# Mutations at the interface of a nanobody and a PTS subunit IIA

The starting design was a 115-residue nanobody that sat with all three CDR loops against a helical surface of its target, the PTS lactose/cellobiose transporter subunit IIA from Bacilli. All structures were modeled, so every effect on binding is a prediction rather than a measurement.

Target sequence: MEDIEKKQQIAMQIILNAGDARNFAMQALDQIAEHDFAQAESLLKQAKEKITLAHNAQTDEIQAEAAGETAIYSLLFNHAQDTLMTVISEINLTEKMIKIVSSLVPKN

Starting design: QLQLVESGGGLVQAGGSMRLSCAASRNIDFIDMGWHRQAPGKQRELVAKILADKITYADSVKGRFTISRDNTKNTVYLQMNSLKVEDTAVYYCAAYDFFSGEYYWGQGTQVTVSS

The predicted pose of the binder on its target:
């Protein structure tokens, strides 16, 4: 039987790492506004590293279910997955913003 | 779009070793990379996967197979030791880009283990 407390701890791990990723992505947007595209890309790399940690925690739950463990419904885990997906979308949009804004700024 | 090309398959005697390689057409730093296999008449199954420091193996290959990656070459490896006839299958490299939600597959490489 899957331990609901362990699943809730994993969900919090996902939420915290996704939150860190969101903070990096928002800082990248601030750097885009200042036309510091190199720093924006560096911050997005850090955001992606945090998302990778969050994704890997979710993968543990998927592998346990595939190995025959009964999945337990958790509203917090559902919220964690939603948070992860929204931050992934924010990172994808921020990456596109680098391309869009940099194409509008004259190059030397 | 991500292209995957496997190499290194072939014929090997039971108890032997073989190393498979999968070359990716672009950077794989944040890509969930893995190996799957499909024996004749069976469903494709996960063998191993790797993302950053997280590695996962199927129970049937634990202790015998080792997955690794070299991000500077955009390449993933599968070292297969102590091979058994049951390991005979087509081995596919797989990539999951969780930022796009897309899966990519190689064409596969045959591994045949003879007794």
């Amino acid at each position: 039987m899957e331990d609901i407390e362990k699943k809730q701890q994993i969900a919090m791990q996902i939420i915290l790492n996704a939150g860190d990723a969101r903070n990096f992505a928002m800082q990248a947007l601030d750097q885009i506004a200042e036309h510091d595209f190199a720093q924006a890309e560096s911050l997005l790399k850090q955001a992606k590293e945090k998302i990778t940690l969050a994704h890997n925690a979710q993968t543990d739950e998927i592998q346990a279910e595939a190995a025959g463990e009964t999945a337990i419904y958790s509203l917090l885990f559902n919220h964690a997955q939603d948070t992860l997906m929204t931050v992934i979308s924010e990172i994808n949009l921020t990456e596109k913003m680098i391309k869009i804004v940099s194409s509008l700024v004259p190059k030397n | 779009q991500l292209q995957l090309v496997e190499s290194g398959g072939g014929l090997v005697q039971a108890g032997g070793s073989m190393r498979l390689s999968c070359a990716a057409s672009r950077n794989i730093d944040f890509i969930d990379m893995g190996w799957h296999r499909q024996a004749p008449g069976k469903q494709r199954e996960l063998v191993a996967k790797i993302l950053a420091d997280k590695i996962t193996y199927a129970d049937s290959v634990k202790g015998r197979f080792t997955i690794s990656r070299d991000n500077t070459k955009n390449t993933v490896y599968l070292q297969m030791n102590s091979l058994k006839v049951e390991d005979t299958a087509v081995y596919y490299c797989a990539a999951y880009d969780f930022f796009s939600g897309e899966y990519y597959w190689g064409q596969g490489t045959q591994v045949t283990v003879s007794s």

Residues are numbered sequentially along each chain, not by an antibody scheme. In the binder's CDR1, Phe30 rested on target Lys45, Lys48 and Glu49. In CDR2, Leu51 lay against target Thr52, His55 and Asn56, with a backbone hydrogen bond to Asn56. Binder Lys54 also touched that asparagine and formed a salt bridge with target Asp60, while binder Thr56 hydrogen-bonded to Gln63. In CDR3, Phe98 covered target Ile51, Thr52 and His55, and Phe99 met target Lys48, Ile51, Ile88 and Ile91, with a backbone hydrogen bond to Asn92. Each round mutated the best design so far, called the baseline, and was compared with it.

Round 1. The CDR3 mutation p.Phe98Asn made predicted binding much weaker. The phenyl ring had covered target Ile51, Thr52 and His55, and with asparagine the nanobody could not be placed reliably. A small polar amide was probably a poor substitute for a broad nonpolar surface at this patch.

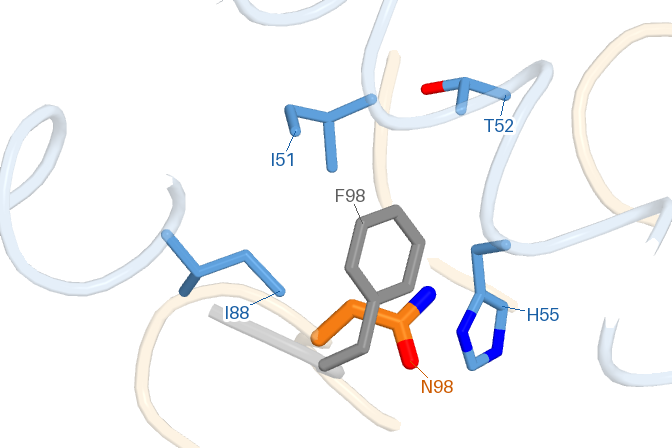
The mutation p.Phe98Asn is shown with the old side chain in gray, the new one in orange, and target Ile51, Thr52, His55 and Ile88 in blue. Each close-up shows one of several predicted models, with close polar atoms joined by dashes; the description keeps to bonds found in a majority of the models.

Round 2. With p.Asp32Ala/p.Lys54Arg, predicted binding was greatly reduced. Asp32 in CDR1 had only grazed target His55, whereas Lys54 in CDR2 had paired with target Asp60. Arginine kept the positive charge, yet no dependable complex emerged, and either mutation could have been responsible.

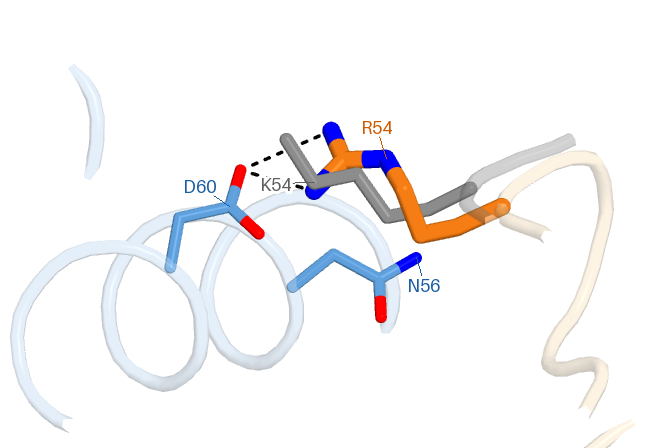
The p.Lys54Arg mutation appears beside target Asn56 and Asp60.

Round 3. Predicted binding was improved by p.Ala52Gly in CDR2, and this design became the baseline. Alanine had brushed target Thr52 and Asn56. Glycine made no lasting contact, but binder Phe98 now also reached target Ile88. Removing the methyl group may have let the loops settle differently, although the contacts did not establish this.

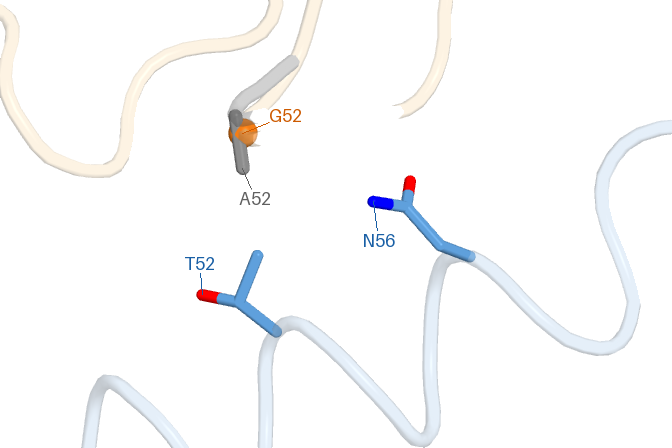
Target Thr52 and Asn56 are drawn near p.Ala52Gly.

Round 4. The pair p.Phe30Tyr/p.Phe99Val gave far weaker predicted binding. Binder Phe30 had lain on target Lys45, Lys48 and Glu49, and Phe99 on target Lys48, Ile51 and Ile91; the mutant had no well-defined position. The added hydroxyl may have fitted poorly, or valine may have been too short to cover the isoleucines, but the two effects were not separated.

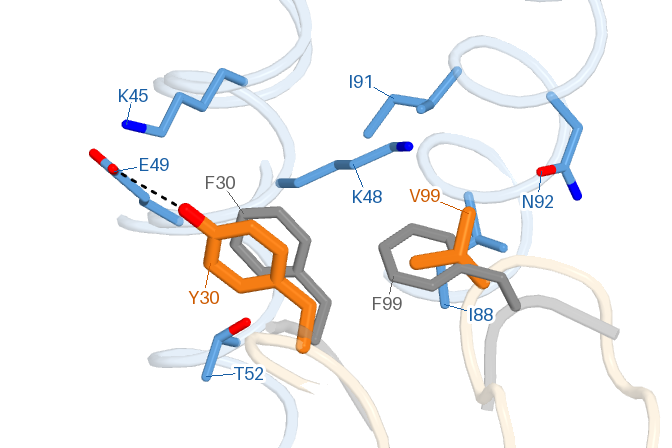
The pair p.Phe30Tyr/p.Phe99Val is shown with target residues including Lys45, Lys48, Glu49, Ile88 and Ile91.

Round 5. In CDR2, p.Lys54Tyr sharply reduced predicted binding. In the baseline, lysine ran along target Asn56 and Thr59 and formed the salt bridge with Asp60. The tyrosine variant yielded no trustworthy arrangement, plausibly because a bulky, neutral ring could reproduce neither the slender shape nor the charge pairing of lysine.

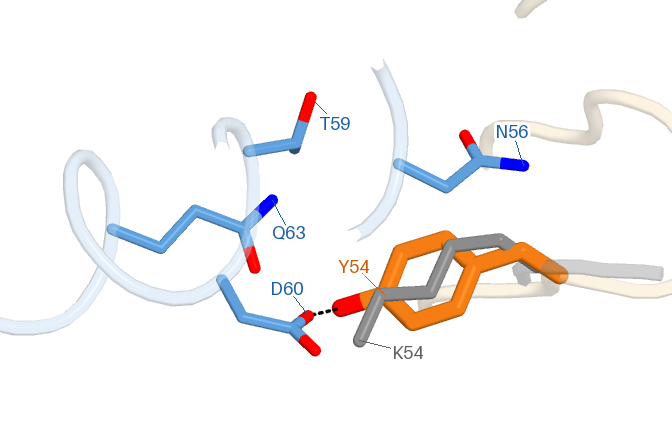
This view shows p.Lys54Tyr with target Asn56, Thr59, Asp60 and Gln63.

Round 6. After p.Asp32Glu/p.Thr56Asn, predicted binding was stronger, and both mutations were carried forward. Binder Glu32, like the aspartate before it, only skimmed target His55. Binder Thr56 no longer held a consistent contact in the baseline, whereas asparagine there hydrogen-bonded to target Asp60 and Gln63 and leaned on the latter. An amide can both donate and accept hydrogen bonds, which may have suited this polar patch, but neither mutation was tested alone.

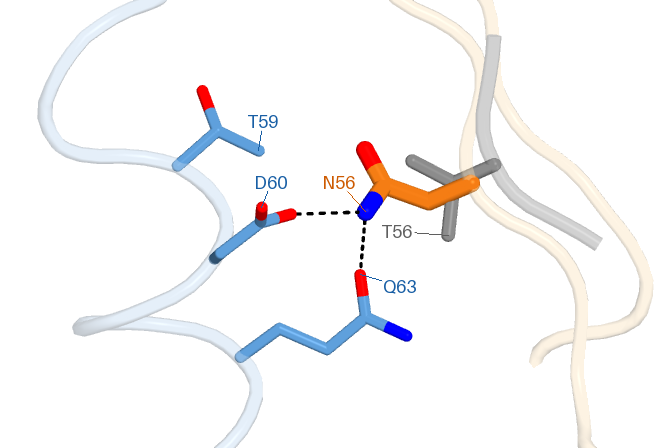
The binder's p.Thr56Asn is drawn with target Thr59, Asp60 and Gln63.

Round 7. Predicted binding was much weaker with p.Phe30Asp/p.Phe99Trp. The original CDR1 ring had contacted target Lys45, Lys48 and Glu49, and the CDR3 ring Lys48, Ile51 and Ile91. The mutant complex was too uncertain to show new contacts. One position had become small and charged and the other bulkier, and this round could not apportion the loss.

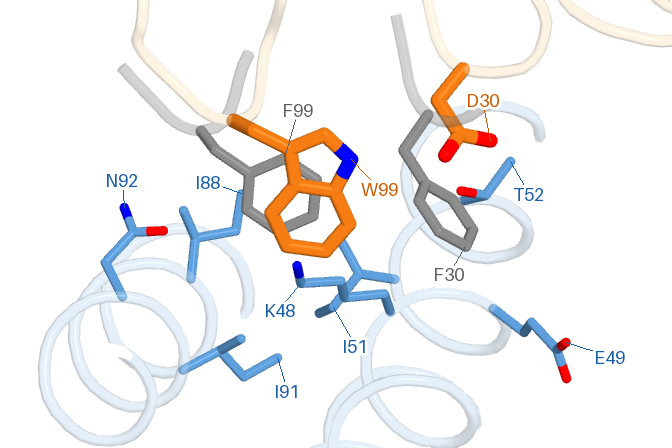
Target Lys48, Glu49, Ile51, Ile88 and Ile91 are among the residues shown around p.Phe30Asp/p.Phe99Trp.

Round 8. On its own, p.Phe30Asp greatly reduced predicted binding. Without the ring over target Lys45, Lys48 and Glu49, the nanobody found no convincing placement. The nonpolar stems of those charged side chains probably offered a platform that a short carboxylate could not use. This mutation was enough to produce a loss like that of round 7, leaving the effect of binder Trp99 unknown.

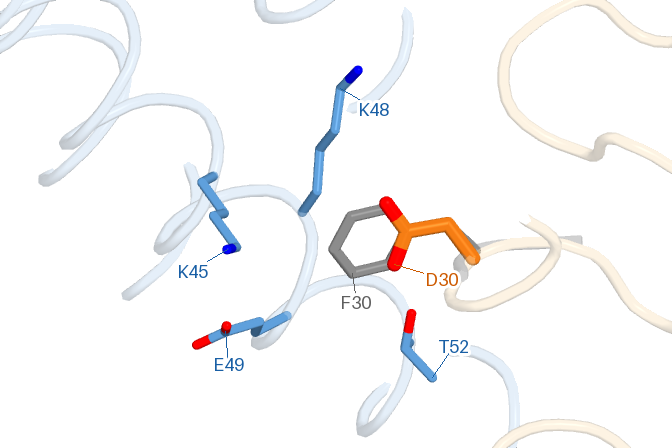
The single mutation p.Phe30Asp is shown with target Lys45, Lys48, Glu49 and Thr52.

Round 9. The CDR2 mutation p.Leu51Gly left predicted binding far weaker. Leucine had rested against target Thr52 and Asn56, with a backbone hydrogen bond to the latter, and the glycine variant had no reliable bound arrangement. Removing the side chain likely cost that packing and may have loosened the backbone that made the bond.

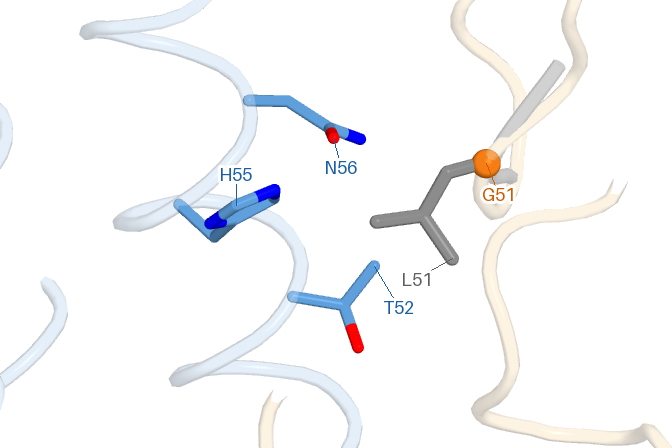
The binder's p.Leu51Gly appears with target Thr52, His55 and Asn56.

Round 10. With p.Asp29Glu/p.Gly101Asp, predicted binding was improved, and the pair entered the baseline. Asp29 in CDR1 had made no persistent contact, but Glu29 formed a salt bridge with target Lys45, although it also approached the like charge of target Glu49. Position 101 in CDR3 had no stable contact before or after. Glutamate's extra methylene plausibly supplied the reach to the lysine, though an indirect contribution from Asp101 could not be excluded.

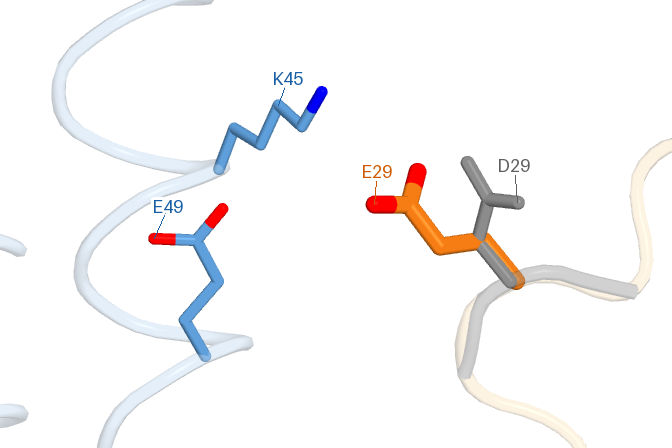
Target Lys45 and Glu49 are shown beside p.Asp29Glu.

Round 11. At the same CDR1 position, p.Glu29Trp made predicted binding weaker. Tryptophan lay against target Lys45 but could not form the salt bridge. That packing, even with the repulsion from target Glu49 removed, apparently did not repay the lost charge pair.

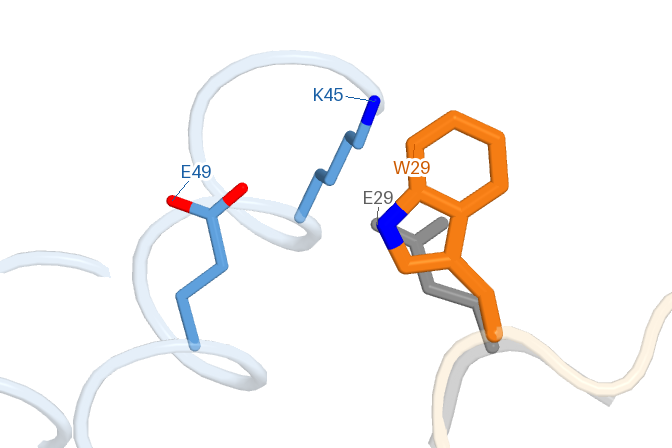
This close-up shows p.Glu29Trp with target Lys45 and Glu49.

Round 12. Predicted binding was sharply reduced by p.Phe30Glu. Glutamate formed a salt bridge with target Lys48 in place of the ring's contact across Lys45, Lys48 and Glu49. Elsewhere, binder Glu32 gained a hydrogen bond to target His55, binder Leu51 touched the same histidine, and binder Glu29 was no longer close to Glu49. None of this compensated, suggesting that broad packing mattered more here than a complementary charge.

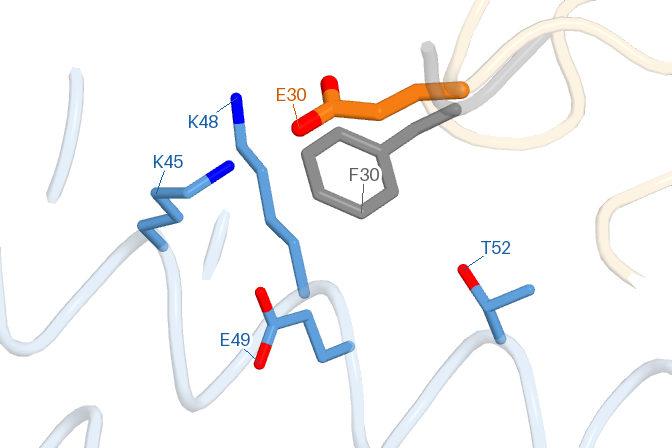
The p.Phe30Glu mutation is drawn among target Lys45, Lys48, Glu49 and Thr52.

Round 13. The CDR2 pair p.Lys49Ser/p.Lys54Thr produced much weaker predicted binding. Binder Ser49 lost the marginal contact that lysine had made with target Thr59. Binder Thr54 touched and hydrogen-bonded to target Asn56 but did not reach Thr59 or Asp60. Loss of the salt bridge was a likely contributor, consistent with round 5, although the serine's share was unknown.

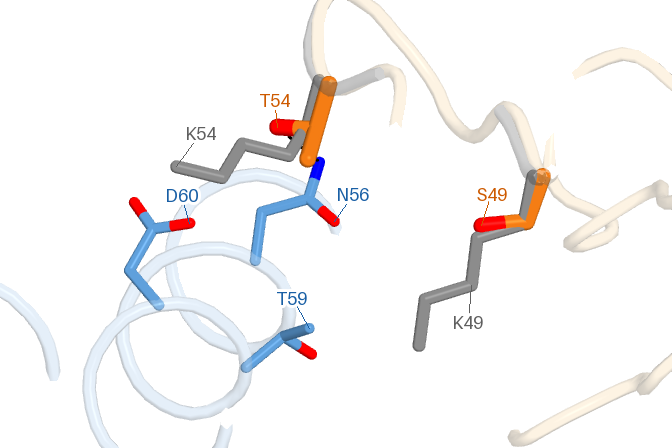
The pair p.Lys49Ser/p.Lys54Thr appears with target Asn56, Thr59 and Asp60.

Round 14. In CDR1, p.Glu29Tyr/p.Phe30Trp reduced predicted binding. Tyr29 exchanged the salt bridge with target Lys45 for a hydrogen bond to target Glu49. Trp30 kept the same partners as phenylalanine, and binder Glu32 gained a hydrogen bond to target His55. The missing charge pair could explain the decline, as in round 11, but the larger ring may also have fitted less well.

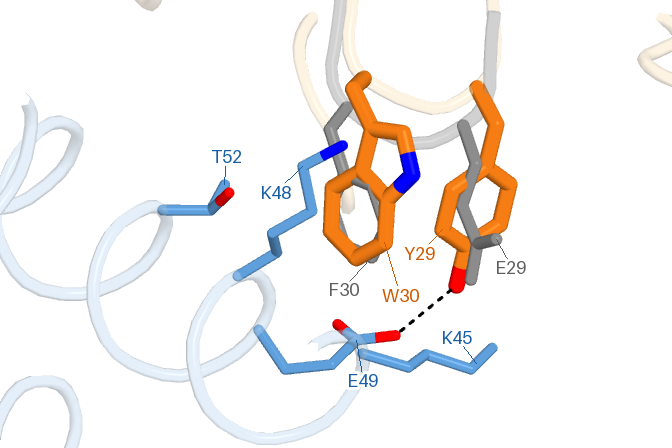
Target Lys45, Lys48, Glu49 and Thr52 are drawn around p.Glu29Tyr/p.Phe30Trp.

Round 15. Predicted binding was weaker after p.Lys54Asp/p.Phe99Tyr. Binder Asp54 still touched target Asn56 but lost Thr59 and the salt bridge with Asp60. Tyr99 preserved the phenylalanine's contacts and added target Ile88, while binder Leu51 gained target His55. The contacts pointed to the charge reversal as the likelier cost, without showing whether tyrosine alone would help or harm.

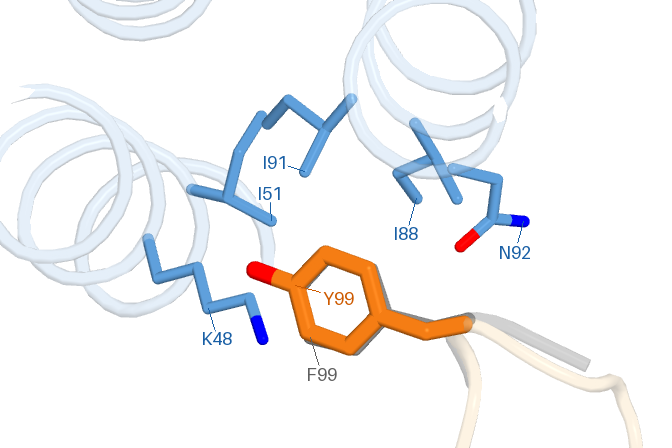
The p.Phe99Tyr mutation is shown with target Lys48, Ile51, Ile88, Ile91 and Asn92.

Round 16. With p.Phe30Leu/p.Lys49Leu, predicted binding was greatly reduced. Binder Leu30 retained target Lys48 and Glu49 but missed Lys45, and binder Leu49 met target Gln63 instead of brushing Thr59. Binder Glu32 and Leu51 gained contacts with target His55, while Phe98 lost target Ile88. Leucine may have been too small to replace the flat ring at position 30, though the second mutation confounded that reading.

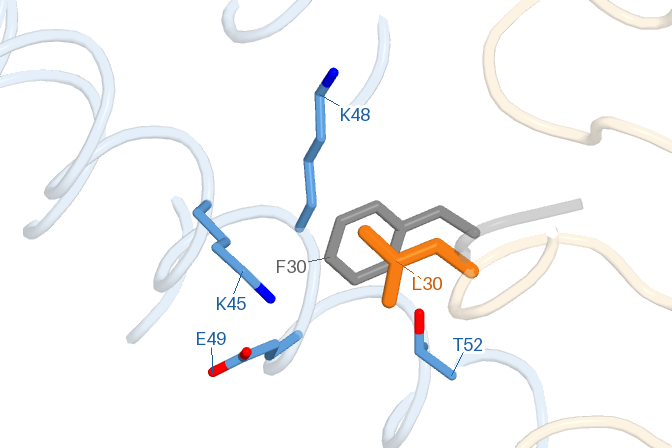
This view shows p.Phe30Leu with target Lys45, Lys48, Glu49 and Thr52.

The best design was the baseline set in round 10, which carried p.Asp29Glu/p.Asp32Glu/p.Ala52Gly/p.Thr56Asn/p.Gly101Asp. Its predicted binding was much stronger than that of the starting design, and its interface was modeled with confidence.

Final design: QLQLVESGGGLVQAGGSMRLSCAASRNIEFIEMGWHRQAPGKQRELVAKILGDKINYADSVKGRFTISRDNTKNTVYLQMNSLKVEDTAVYYCAAYDFFSDEYYWGQGTQVTVSS

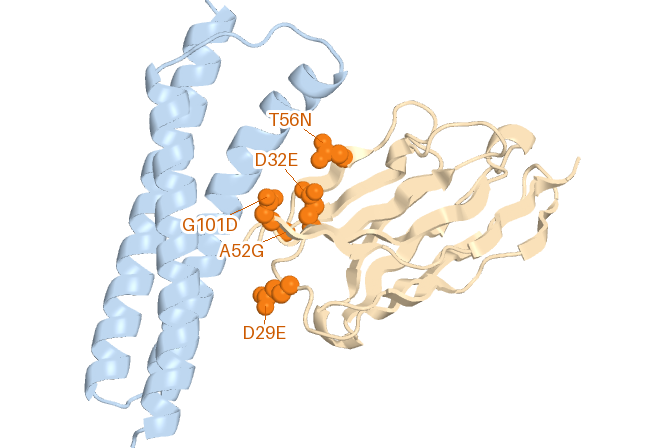
The whole final complex is shown with the target in pale blue, the binder in pale orange, and the side chains that differ from the start as orange spheres.

The predictions favored a binder that kept its nonpolar side chains against the helices: Phe30 across target Lys45, Lys48 and Glu49, Leu51 on target Thr52 and Asn56, and Phe98 and Phe99 over the patch around target Ile51, Ile88 and Ile91. Backbone hydrogen bonds to target Asn56 and Asn92 accompanied this packing. Long charged side chains completed the interface, with binder Glu29 paired to Lys45 and binder Lys54 to Asp60. Glycine was favored at binder position 52. The case for asparagine at binder position 56 was less certain, since it arrived in a pair and its hydrogen bonds were not among the final model's main contacts.

The predictions disfavored an acid at binder position 30 despite the nearby lysines, removal of the side chain at 51, a small polar residue at 98, and aromatic rings in place of the salt bridges at 29 and 54. Every design that altered Phe99 also fared worse, but always alongside another mutation, so phenylalanine remained the supported choice there without other rings being ruled out.